# Antibody Fv design against a Kazachstania YCII-related domain

A helical glutamate, its negative charge met by an arginine of the antibody, marked the site on this target, a YCII-related domain-containing protein from Kazachstania (possibly one domain of it). Nearby lay a hydrophobic patch formed by two helices and a strand. All structures and binding effects described here came from a prediction model, and none was measured at the bench.

Target: MTEWCVVVMDKPGAERKKYGSLHVTGIKPIIKAGILLSGGQINDESNPPKAVGSHLQIRADTKQDVVEMLQNDPFSRYGVWDIDNAIIYRLDCVYRERLDLTL

Starting Fv: VH: EVKLLESGPGLVQPSQTLSLTCTVSGFSITDFQVSWVRQPPGKGLEWIAAINHEDKKSYNSALKSRLSINRDTSKSQVFLKMNSLQTEDTAIYFCTRLHKLQLTIYWGPGTMVTVSS VL: DIQMTQSPPSLSASLGDKVTITCQASQDIRLFAAWYQQKPGKAPRQLIRYMEFPMLGTPSRFSGSGSGRDFSFSISNVASEDIASYYCLQLYSPWTFGAGTKLEIK

The predicted pose of the binder on its target:
């Protein structure tokens, strides 16, 4: 099974906080299934930090599996994610430390 | 938009071979698994066979000796053959696509196959 | 092969009732199960994925729960449009459907 890394930035004016709970609810099953291996928000360097995107590491057979999953996420459906400019690439993971979900 | 469309002979005689075609659009069969599911009139749903994105094939164990699943990626088509048809093989045959991460299945409208002399 | 034991085979309910359908797998399937609604002459409609997570557009009165071997599906506030057959499906291995539950309104 191949691991895919995703960097997807938010669109200008995105209402990330408004749709955050829908997004988290949607990813819980794939966390439990061992499909979402890592994830979090991308922060800029301001003080305090501002969320500007999302990072995901996903176990999937194909890149298209990942793309379709992102397209169906509430963040895509409600205009938070700039999916058209997402960066998606394969990773041969050498090391990962497990961290518990902190949501 | 993901679409699947089954086509088949409608009426066939016992002992003949069933040939079904699923034509897909909106996705590539090199990216997603396609399965066949059937439903006899008034009865439940029965999974029959699958072919995954890497051309790996799996079959319902009770039917395996009579089944063959294949695909033509250039035509966006998946084929099901079933030998030695019996009247009990009368059913609606559905073509389906699985999204493995979302655990969601897209269904075609199904095609009715009647096995009768 | 994984057996899926679905019960009851039929239900008769009044409008507004809550009904519950159960499935038991012959082995641990973790969370890899779905629930379907099928109206006569139509393809099945998926209502629940990953045992308990609704599909987009699933009415809120439909819910699923469970894990491992035992899981259930409930309809609260049953409406006339809920007349259908309901099926569980395991996707942990080669697919196995439950035998189905026919819901009728009395």
């Amino acid at each position: 099974m191949t691991e895919w890394c995703v960097v997807v930035m938010d669109k200008p004016g995105a209402e990330r906080k408004k749709y955050g709970s829908l997004h988290v609810t949607g990813i819980k099953p794939i966390i439990k299934a061992g499909i979402l291996l890592s994830g979090g928000q991308i922060n800029d360097e301001s003080n305090p930090p501002k969320a500007v995107g999302s990072h995901l590491q996903i176990r999937a057979d194909t890149k298209q599996d990942v793309v379709e999953m992102l397209q169906n996420d509430p963040f895509s459906r409600y205009g938070v994610w700039d999916i058209d400019n997402a960066i998606i690439y394969r990773l041969d993971c050498v090391y990962r430390e497990r961290l518990d979900l902190t949501l | 938009e993901v679409k699947l469309l089954e086509s088949g002979p409608g009426l066939v005689q016992p002992s003949q071979t069933l040939s079904l075609t699923c034509t897909v659009s909106g996705f590539s069969i090199t990216d997603f698994q396609v399965s066949w599911v059937r439903q006899p009139p008034g009865k439940g749903l029965e999974w029959i066979a699958a072919i995954n994105h890497e051309d790996k094939k799996s079959y319902n164990s009770a039917l395996k000796s009579r089944l063959s699943i294949n695909r033509d990626t250039s035509k966006s088509q998946v084929f099901l053959k079933m030998n030695s048809l019996q009247t009990e093989d009368t059913a609606i045959y559905f073509c389906t696509r699985l999204h493995k991460l979302q655990l969601t299945i897209y269904w075609g409208p199904g095609t009715m196959v009647t096995v009768s002399s | 092969d994984i057996q899926m034991t679905q019960s009851p085979p039929s239900l008769s309910a009044s409008l507004g009732d809550k009904v519950t359908i159960t499935c038991q797998a012959s082995q641990d399937i973790r969370l890899f199960a779905a629930w379907y609604q099928q109206k006569p002459g139509k393809a099945p409609r998926q209502l629940i994925r990953y045992m308990e997570f609704p599909m987009l557009g699933t009415p809120s009165r439909f819910s699923g729960s469970g894990s491992g071997r035992d899981f259930s599906f409930s309809i609260s506030n049953v409406a006339s449009e809920d007349i259908a057959s309901y099926y569980c499906l395991q996707l942990y291995s080669p697919w196995t459907f439950g035998a189905g539950t026919k819901l009728e309104i009395k």

Numbering runs sequentially along each chain. Antibody residues are labelled heavy or light, and unlabelled residues belong to the target. Each round modified the reference, the best design so far, and replacements were carried forward only where stated.

Round 1. Light L31Y/E52Y replaced a CDR-L1 leucine lying against Lys32 and Ala33 and a CDR-L2 glutamate salt-bridged to Lys32. Predicted binding was far weaker. The model could not place the antibody with confidence, perhaps because two bulky rings crowded this helix.

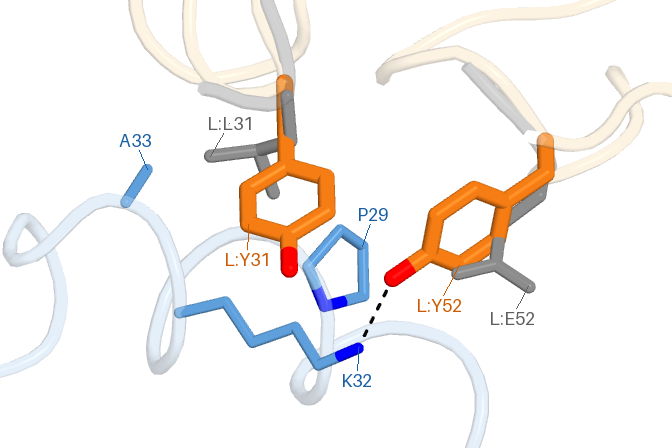
Light L31Y/E52Y near Pro29, Lys32 and Ala33, with old side chains in gray, new ones in orange and target residues in blue. Throughout, dashed lines are the polar contacts of just the one model drawn; the text goes by what most predictions agree on, which may be fewer bonds.

Round 2. Light Y50R changed the CDR-L2 tyrosine that rested on Pro29, Ile30 and Ala33. It was predicted to be strongly deleterious. No reliable complex emerged, and a flexible, charged side chain was probably a poor substitute for a ring on this nonpolar surface.

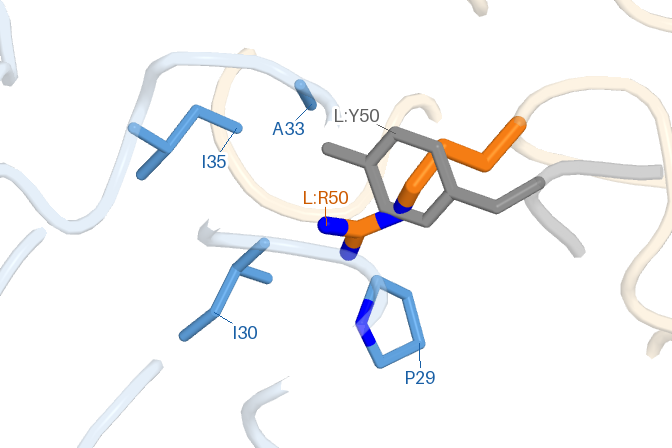
Light Y50R near Pro29, Ile30, Ala33 and Ile35.

Round 3. Heavy Q102Y replaced a CDR-H3 glutamine in contact with Met69. The variant underperformed in silico. The tyrosine lay against Asn72 instead, and heavy Asp31 lost its backbone hydrogen bond to Thr62, suggesting that the larger side chain shifted the heavy chain's seating.

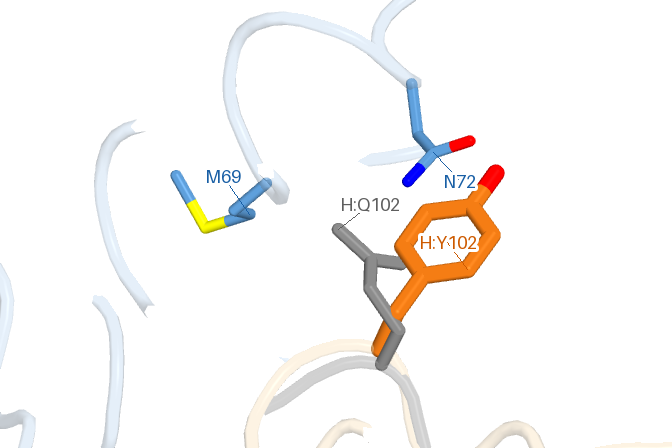
Heavy Q102Y with Met69 and Asn72.

Round 4. Heavy F32W/H99N altered a CDR-H1 phenylalanine lying on Gln64, Asp65 and Glu68, and a CDR-H3 histidine that touched Asp65 and Glu68 and hydrogen-bonded to the Asp65 backbone. The pair was predicted to impair binding. The tryptophan kept the same partners, but the asparagine reached only Glu68. Heavy Lys100 and heavy Gln102 gained polar contacts, while other contacts with Ala60, Asp61 and Thr62 disappeared. Either replacement could have caused this apparently unfavorable trade.

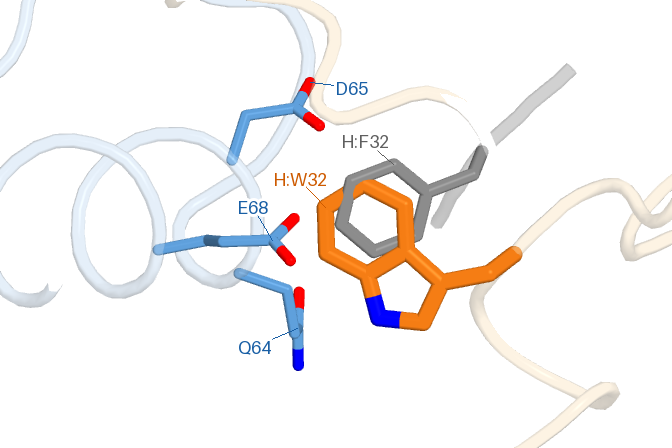
Heavy F32W with Gln64, Asp65 and Glu68.

Round 5. Heavy D31S/L101I changed a CDR-H1 aspartate, which touched Gln64 and made a backbone hydrogen bond to Thr62, and a CDR-H3 leucine set against Ile35, Ala60, Asp65 and Met69. Predicted binding was stronger, and this became the reference. The serine kept the aspartate's contacts and also packed against Thr62, while heavy Tyr106 gained a hydrogen bond to Glu68. The isoleucine additionally reached Ile30, Ile58 and Val66. Its branched shape plausibly fitted the hydrophobic patch better, although it was not tested alone.

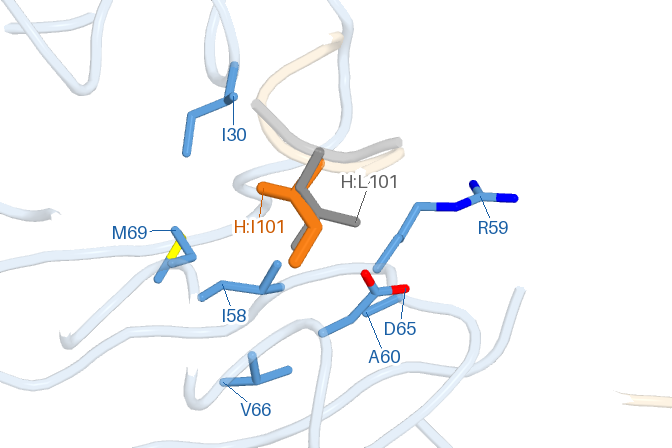
Heavy L101I among Ile30, Ile58, Arg59, Ala60, Asp65, Val66 and Met69.

Round 6. Heavy R97G removed the CDR-H3 side chain that formed a salt bridge with Glu68. This was predicted to diminish binding sharply. The model found no dependable binding arrangement. Glycine offered no charge to pair with the glutamate and may also have loosened the base of the loop.

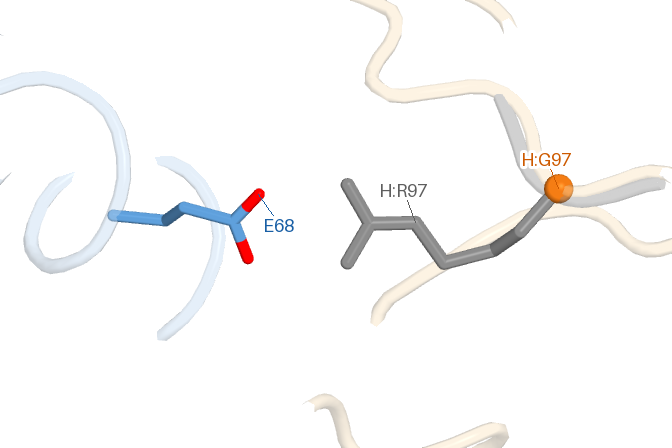
Heavy R97G near Glu68, with the variant laid onto the earlier design's pose.

Round 7. Light F32N replaced a CDR-L1 phenylalanine that only grazed Ala33. The variant underperformed badly in silico. The asparagine made no stable contact, light Leu31 left Ala33, and heavy Tyr106 lost its bond to Glu68. So faint an original contact did not explain the loss, and the ring may have been supporting neighboring loops.

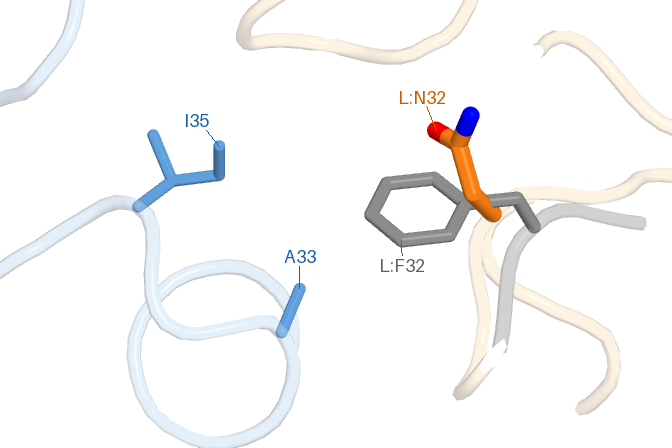
Light F32N near Ala33 and Ile35.

Round 8. Light Y50N/F53Y changed two CDR-L2 rings, the tyrosine covering Pro29, Ile30, Ala33 and Ile35 and the phenylalanine touching Pro29. The combination was predicted to be deleterious. The asparagine retained only Pro29, while the new tyrosine kept Pro29 and hydrogen-bonded to Lys32. The added bond probably could not repay the lost nonpolar coverage.

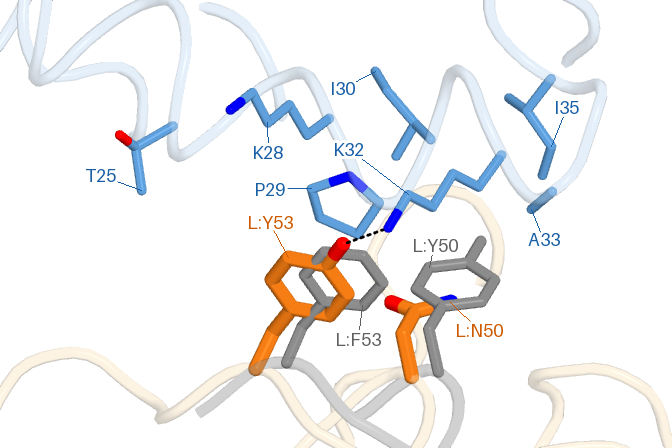
Light Y50N/F53Y with Thr25, Lys28, Pro29, Ile30, Lys32, Ala33 and Ile35.

Round 9. Light E52D/P94N shortened the glutamate paired with Lys32 and replaced a CDR-L3 proline that had no consistent target contact. The pair was predicted to boost binding and became the reference. Neither new residue held a contact, so the salt bridge was gone. Light Phe53 gained Thr25, and light Leu31 lost Ala33. These changes did not clearly explain the gain, but the salt bridge appeared dispensable.

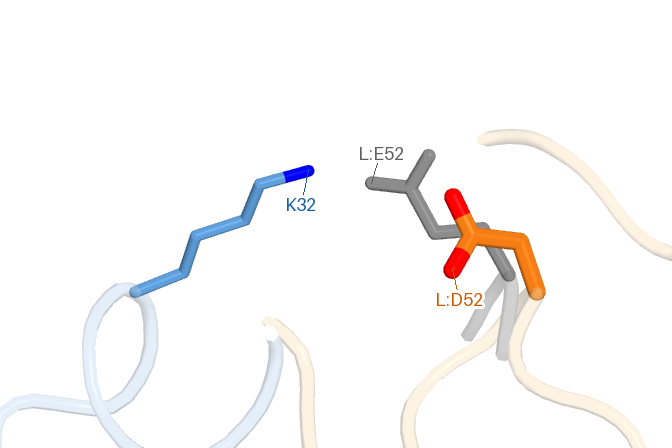
Light E52D near Lys32.

Round 10. Heavy S31D/S58Y restored aspartate in place of the serine at Thr62 and Gln64, and changed a CDR-H2 serine without stable target contacts. The result was predicted to be neutral. The aspartate kept the backbone bond and Gln64 but lost the packing against Thr62, and heavy His99 gained packing against Asp65. The tyrosine found no partner. A backbone bond needs no particular side chain, which may explain the tolerance.

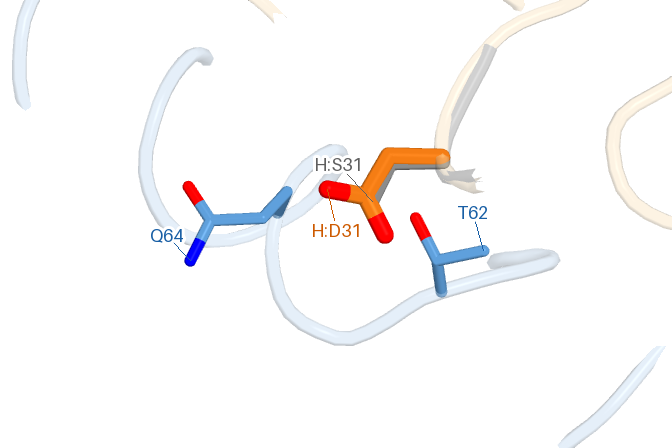
Heavy S31D with Thr62 and Gln64.

Round 11. Heavy S31D/I105V combined the same reversion beside Thr62 and Gln64 with shortening of a CDR-H3 isoleucine that did not engage the target. Predicted binding was essentially unchanged. The aspartate behaved as before, and the valine made no lasting contact. Together with round 10, this pointed to heavy Ile101 as the likelier source of the gain in round 5.

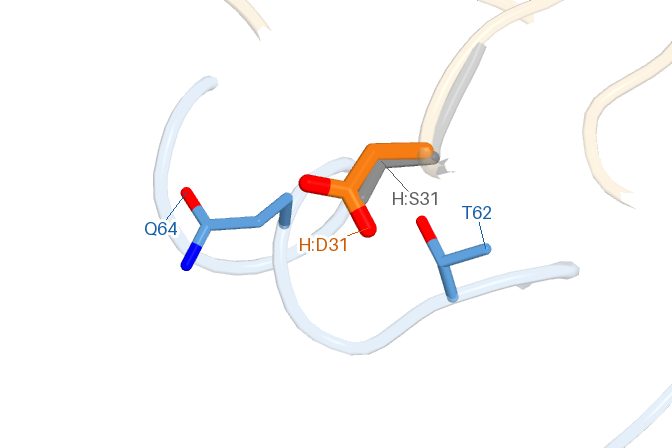
Heavy S31D beside Thr62 and Gln64.

Round 12. Heavy R97L put a hydrophobic side chain in place of the arginine paired with Glu68. It was predicted to impair binding severely. The leucine did not engage the target, and heavy Tyr106 lost its bond to Glu68, which now touched heavy Phe27. Since leucine fared poorly as glycine had, the missing charge seemed a likelier cause than missing bulk.

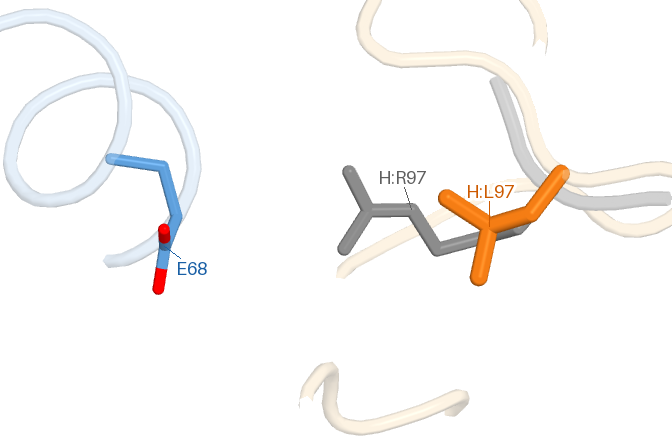
Heavy R97L near Glu68.

Round 13. Heavy S31R placed a long, positive side chain where serine met Thr62 and Gln64. Predicted binding was much weaker. The arginine kept those contacts and added a hydrogen bond to Gln64, and heavy His99 packed against Asp65, but the bond from heavy Tyr106 to Glu68 vanished. The contacts did not account for so large a drop. Given that serine and aspartate both worked, size or positive charge may have been responsible.

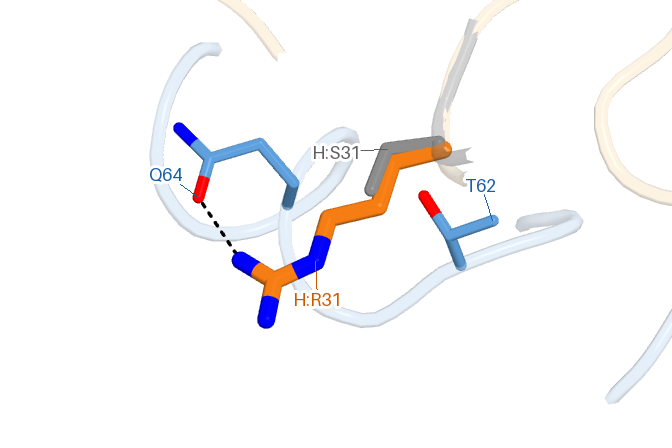
Heavy S31R with Thr62 and Gln64.

Round 14. Light R49K/Y50R changed a framework arginine that brushed Gly26 and the tyrosine on Pro29, Ile30 and Ala33. The variant fell far short of the reference in silico. Its placement on the target was again uncertain. Light Y50R had done the same alone in round 2, making loss of the ring a sufficient explanation.

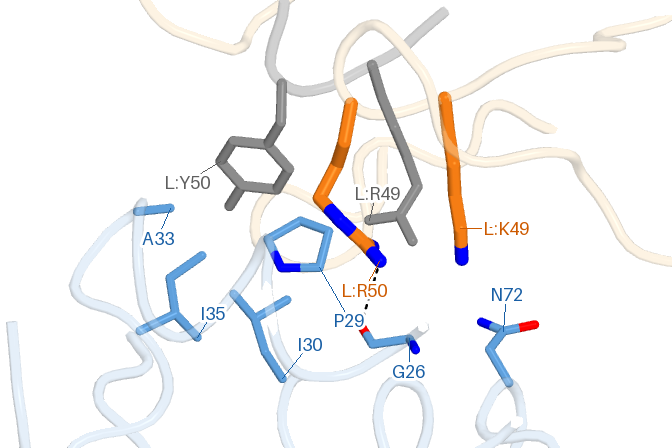
Light R49K/Y50R near Gly26, Pro29, Ile30, Ala33, Ile35 and Asn72.

Round 15. Heavy F32W and light L31F enlarged the ring on Gln64, Asp65 and Glu68 and the leucine touching Lys32. Together they were predicted to diminish binding. Both kept their partners, and heavy Ser31 gained a hydrogen bond to Gln64, so the contacts gave no clear cause. As in rounds 1 and 4, extra bulk at these positions may have fitted poorly, though neither was tested separately.

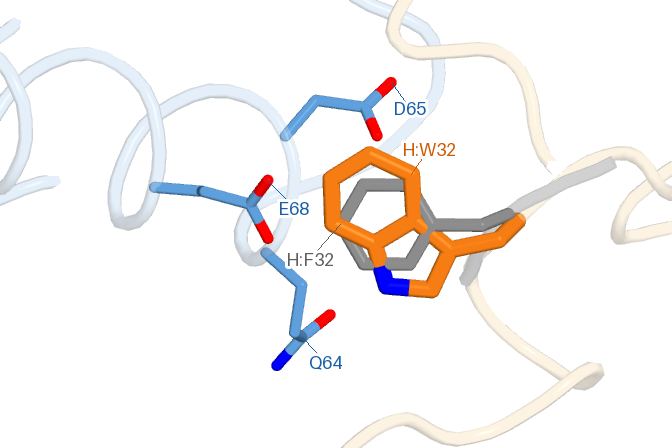
Heavy F32W against Gln64, Asp65 and Glu68.

Round 16. Heavy R97N/Y106Q replaced the CDR-H3 arginine and tyrosine that gave Glu68 a salt bridge and a hydrogen bond. This was predicted to be highly deleterious. Neither amide held the target. Heavy His99 bonded to Asn72, but heavy Ser31 left Thr62 and heavy Phe32 left Gln64, suggesting that the heavy chain slipped without its anchor.

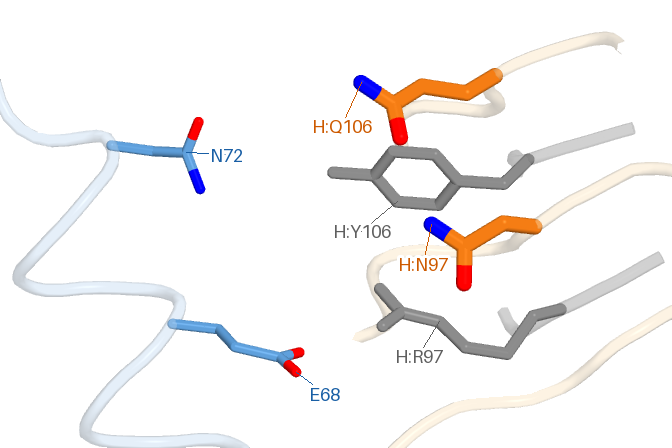
Heavy R97N/Y106Q near Glu68 and Asn72.

Round 17. Heavy Y106F and light R30S removed the hydroxyl bonded to Glu68 and a CDR-L1 arginine bonded to the Ala33 backbone. The predicted effect was neutral. The phenylalanine only skimmed Glu68, and the serine had no stable partner. Heavy Ile101 lost Ile35, but new packing joined light Phe32 to Ile35, light Leu31 to Ala33 and heavy Lys100 to Asp61. Both hydrogen bonds therefore seemed expendable, or were offset by this repacking.

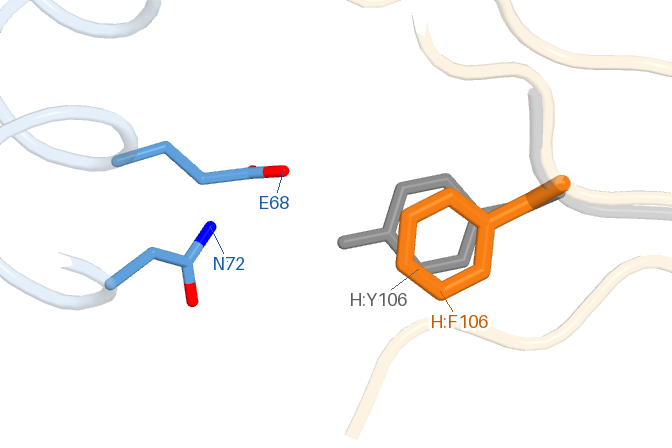
Heavy Y106F near Glu68 and Asn72.

Round 18. Heavy H99Q replaced the histidine that bonded to the Asp65 backbone and lay against Glu68 and Met69. It was predicted to improve binding and became the reference. The glutamine lost Met69 but kept the backbone bond and Glu68, and formed a further hydrogen bond with Asp65. Heavy Gln102 also bonded to Asn72. A flexible amide probably suited this acidic stretch, with a reach that the shorter asparagine of round 4 lacked.

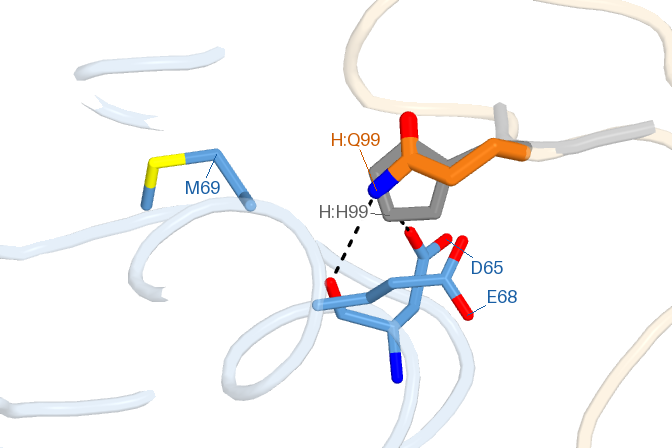
Heavy H99Q with Asp65, Glu68 and Met69.

The best design overall carried heavy D31S/H99Q/L101I and light E52D/P94N. It far outperformed the starting Fv in silico, with a confidently modelled interface.

Final Fv: VH: EVKLLESGPGLVQPSQTLSLTCTVSGFSITSFQVSWVRQPPGKGLEWIAAINHEDKKSYNSALKSRLSINRDTSKSQVFLKMNSLQTEDTAIYFCTRLQKIQLTIYWGPGTMVTVSS VL: DIQMTQSPPSLSASLGDKVTITCQASQDIRLFAAWYQQKPGKAPRQLIRYMDFPMLGTPSRFSGSGSGRDFSFSISNVASEDIASYYCLQLYSNWTFGAGTKLEIK

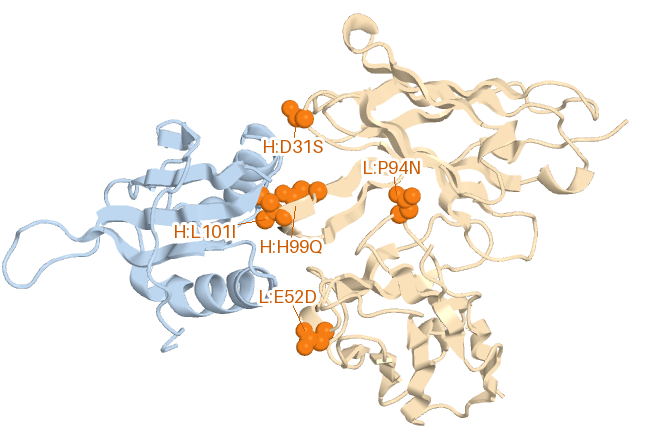
The final complex, with the target in pale blue, the binder in pale orange and side chains that differ from the start as orange spheres.

The predictions favored a binder anchored by heavy Arg97 on Glu68, with a branched hydrophobic residue, heavy Ile101, against Ile30, Ile58, Ala60, Val66 and Met69. Around these, they favored heavy Gln99 bonding to Asp65, heavy Gln102 at Met69 and Asn72, a small residue at heavy 31 and phenylalanine at heavy 32. On the light chain they favored aromatic rings, with light Tyr50 covering the surface from Pro29 to Ile35 and light Phe32 retained despite its faint contact. The salt bridge to Lys32 appeared unnecessary.

The predictions disfavored uncharged replacements at heavy 97, loss of the ring at light 32 or light 50, arginine at heavy 31 and tyrosine at heavy 102. Larger rings at heavy 32 and light 31 were also suspect, although seen only in combinations. Added hydrogen bonds alone were an unreliable guide to stronger predicted binding.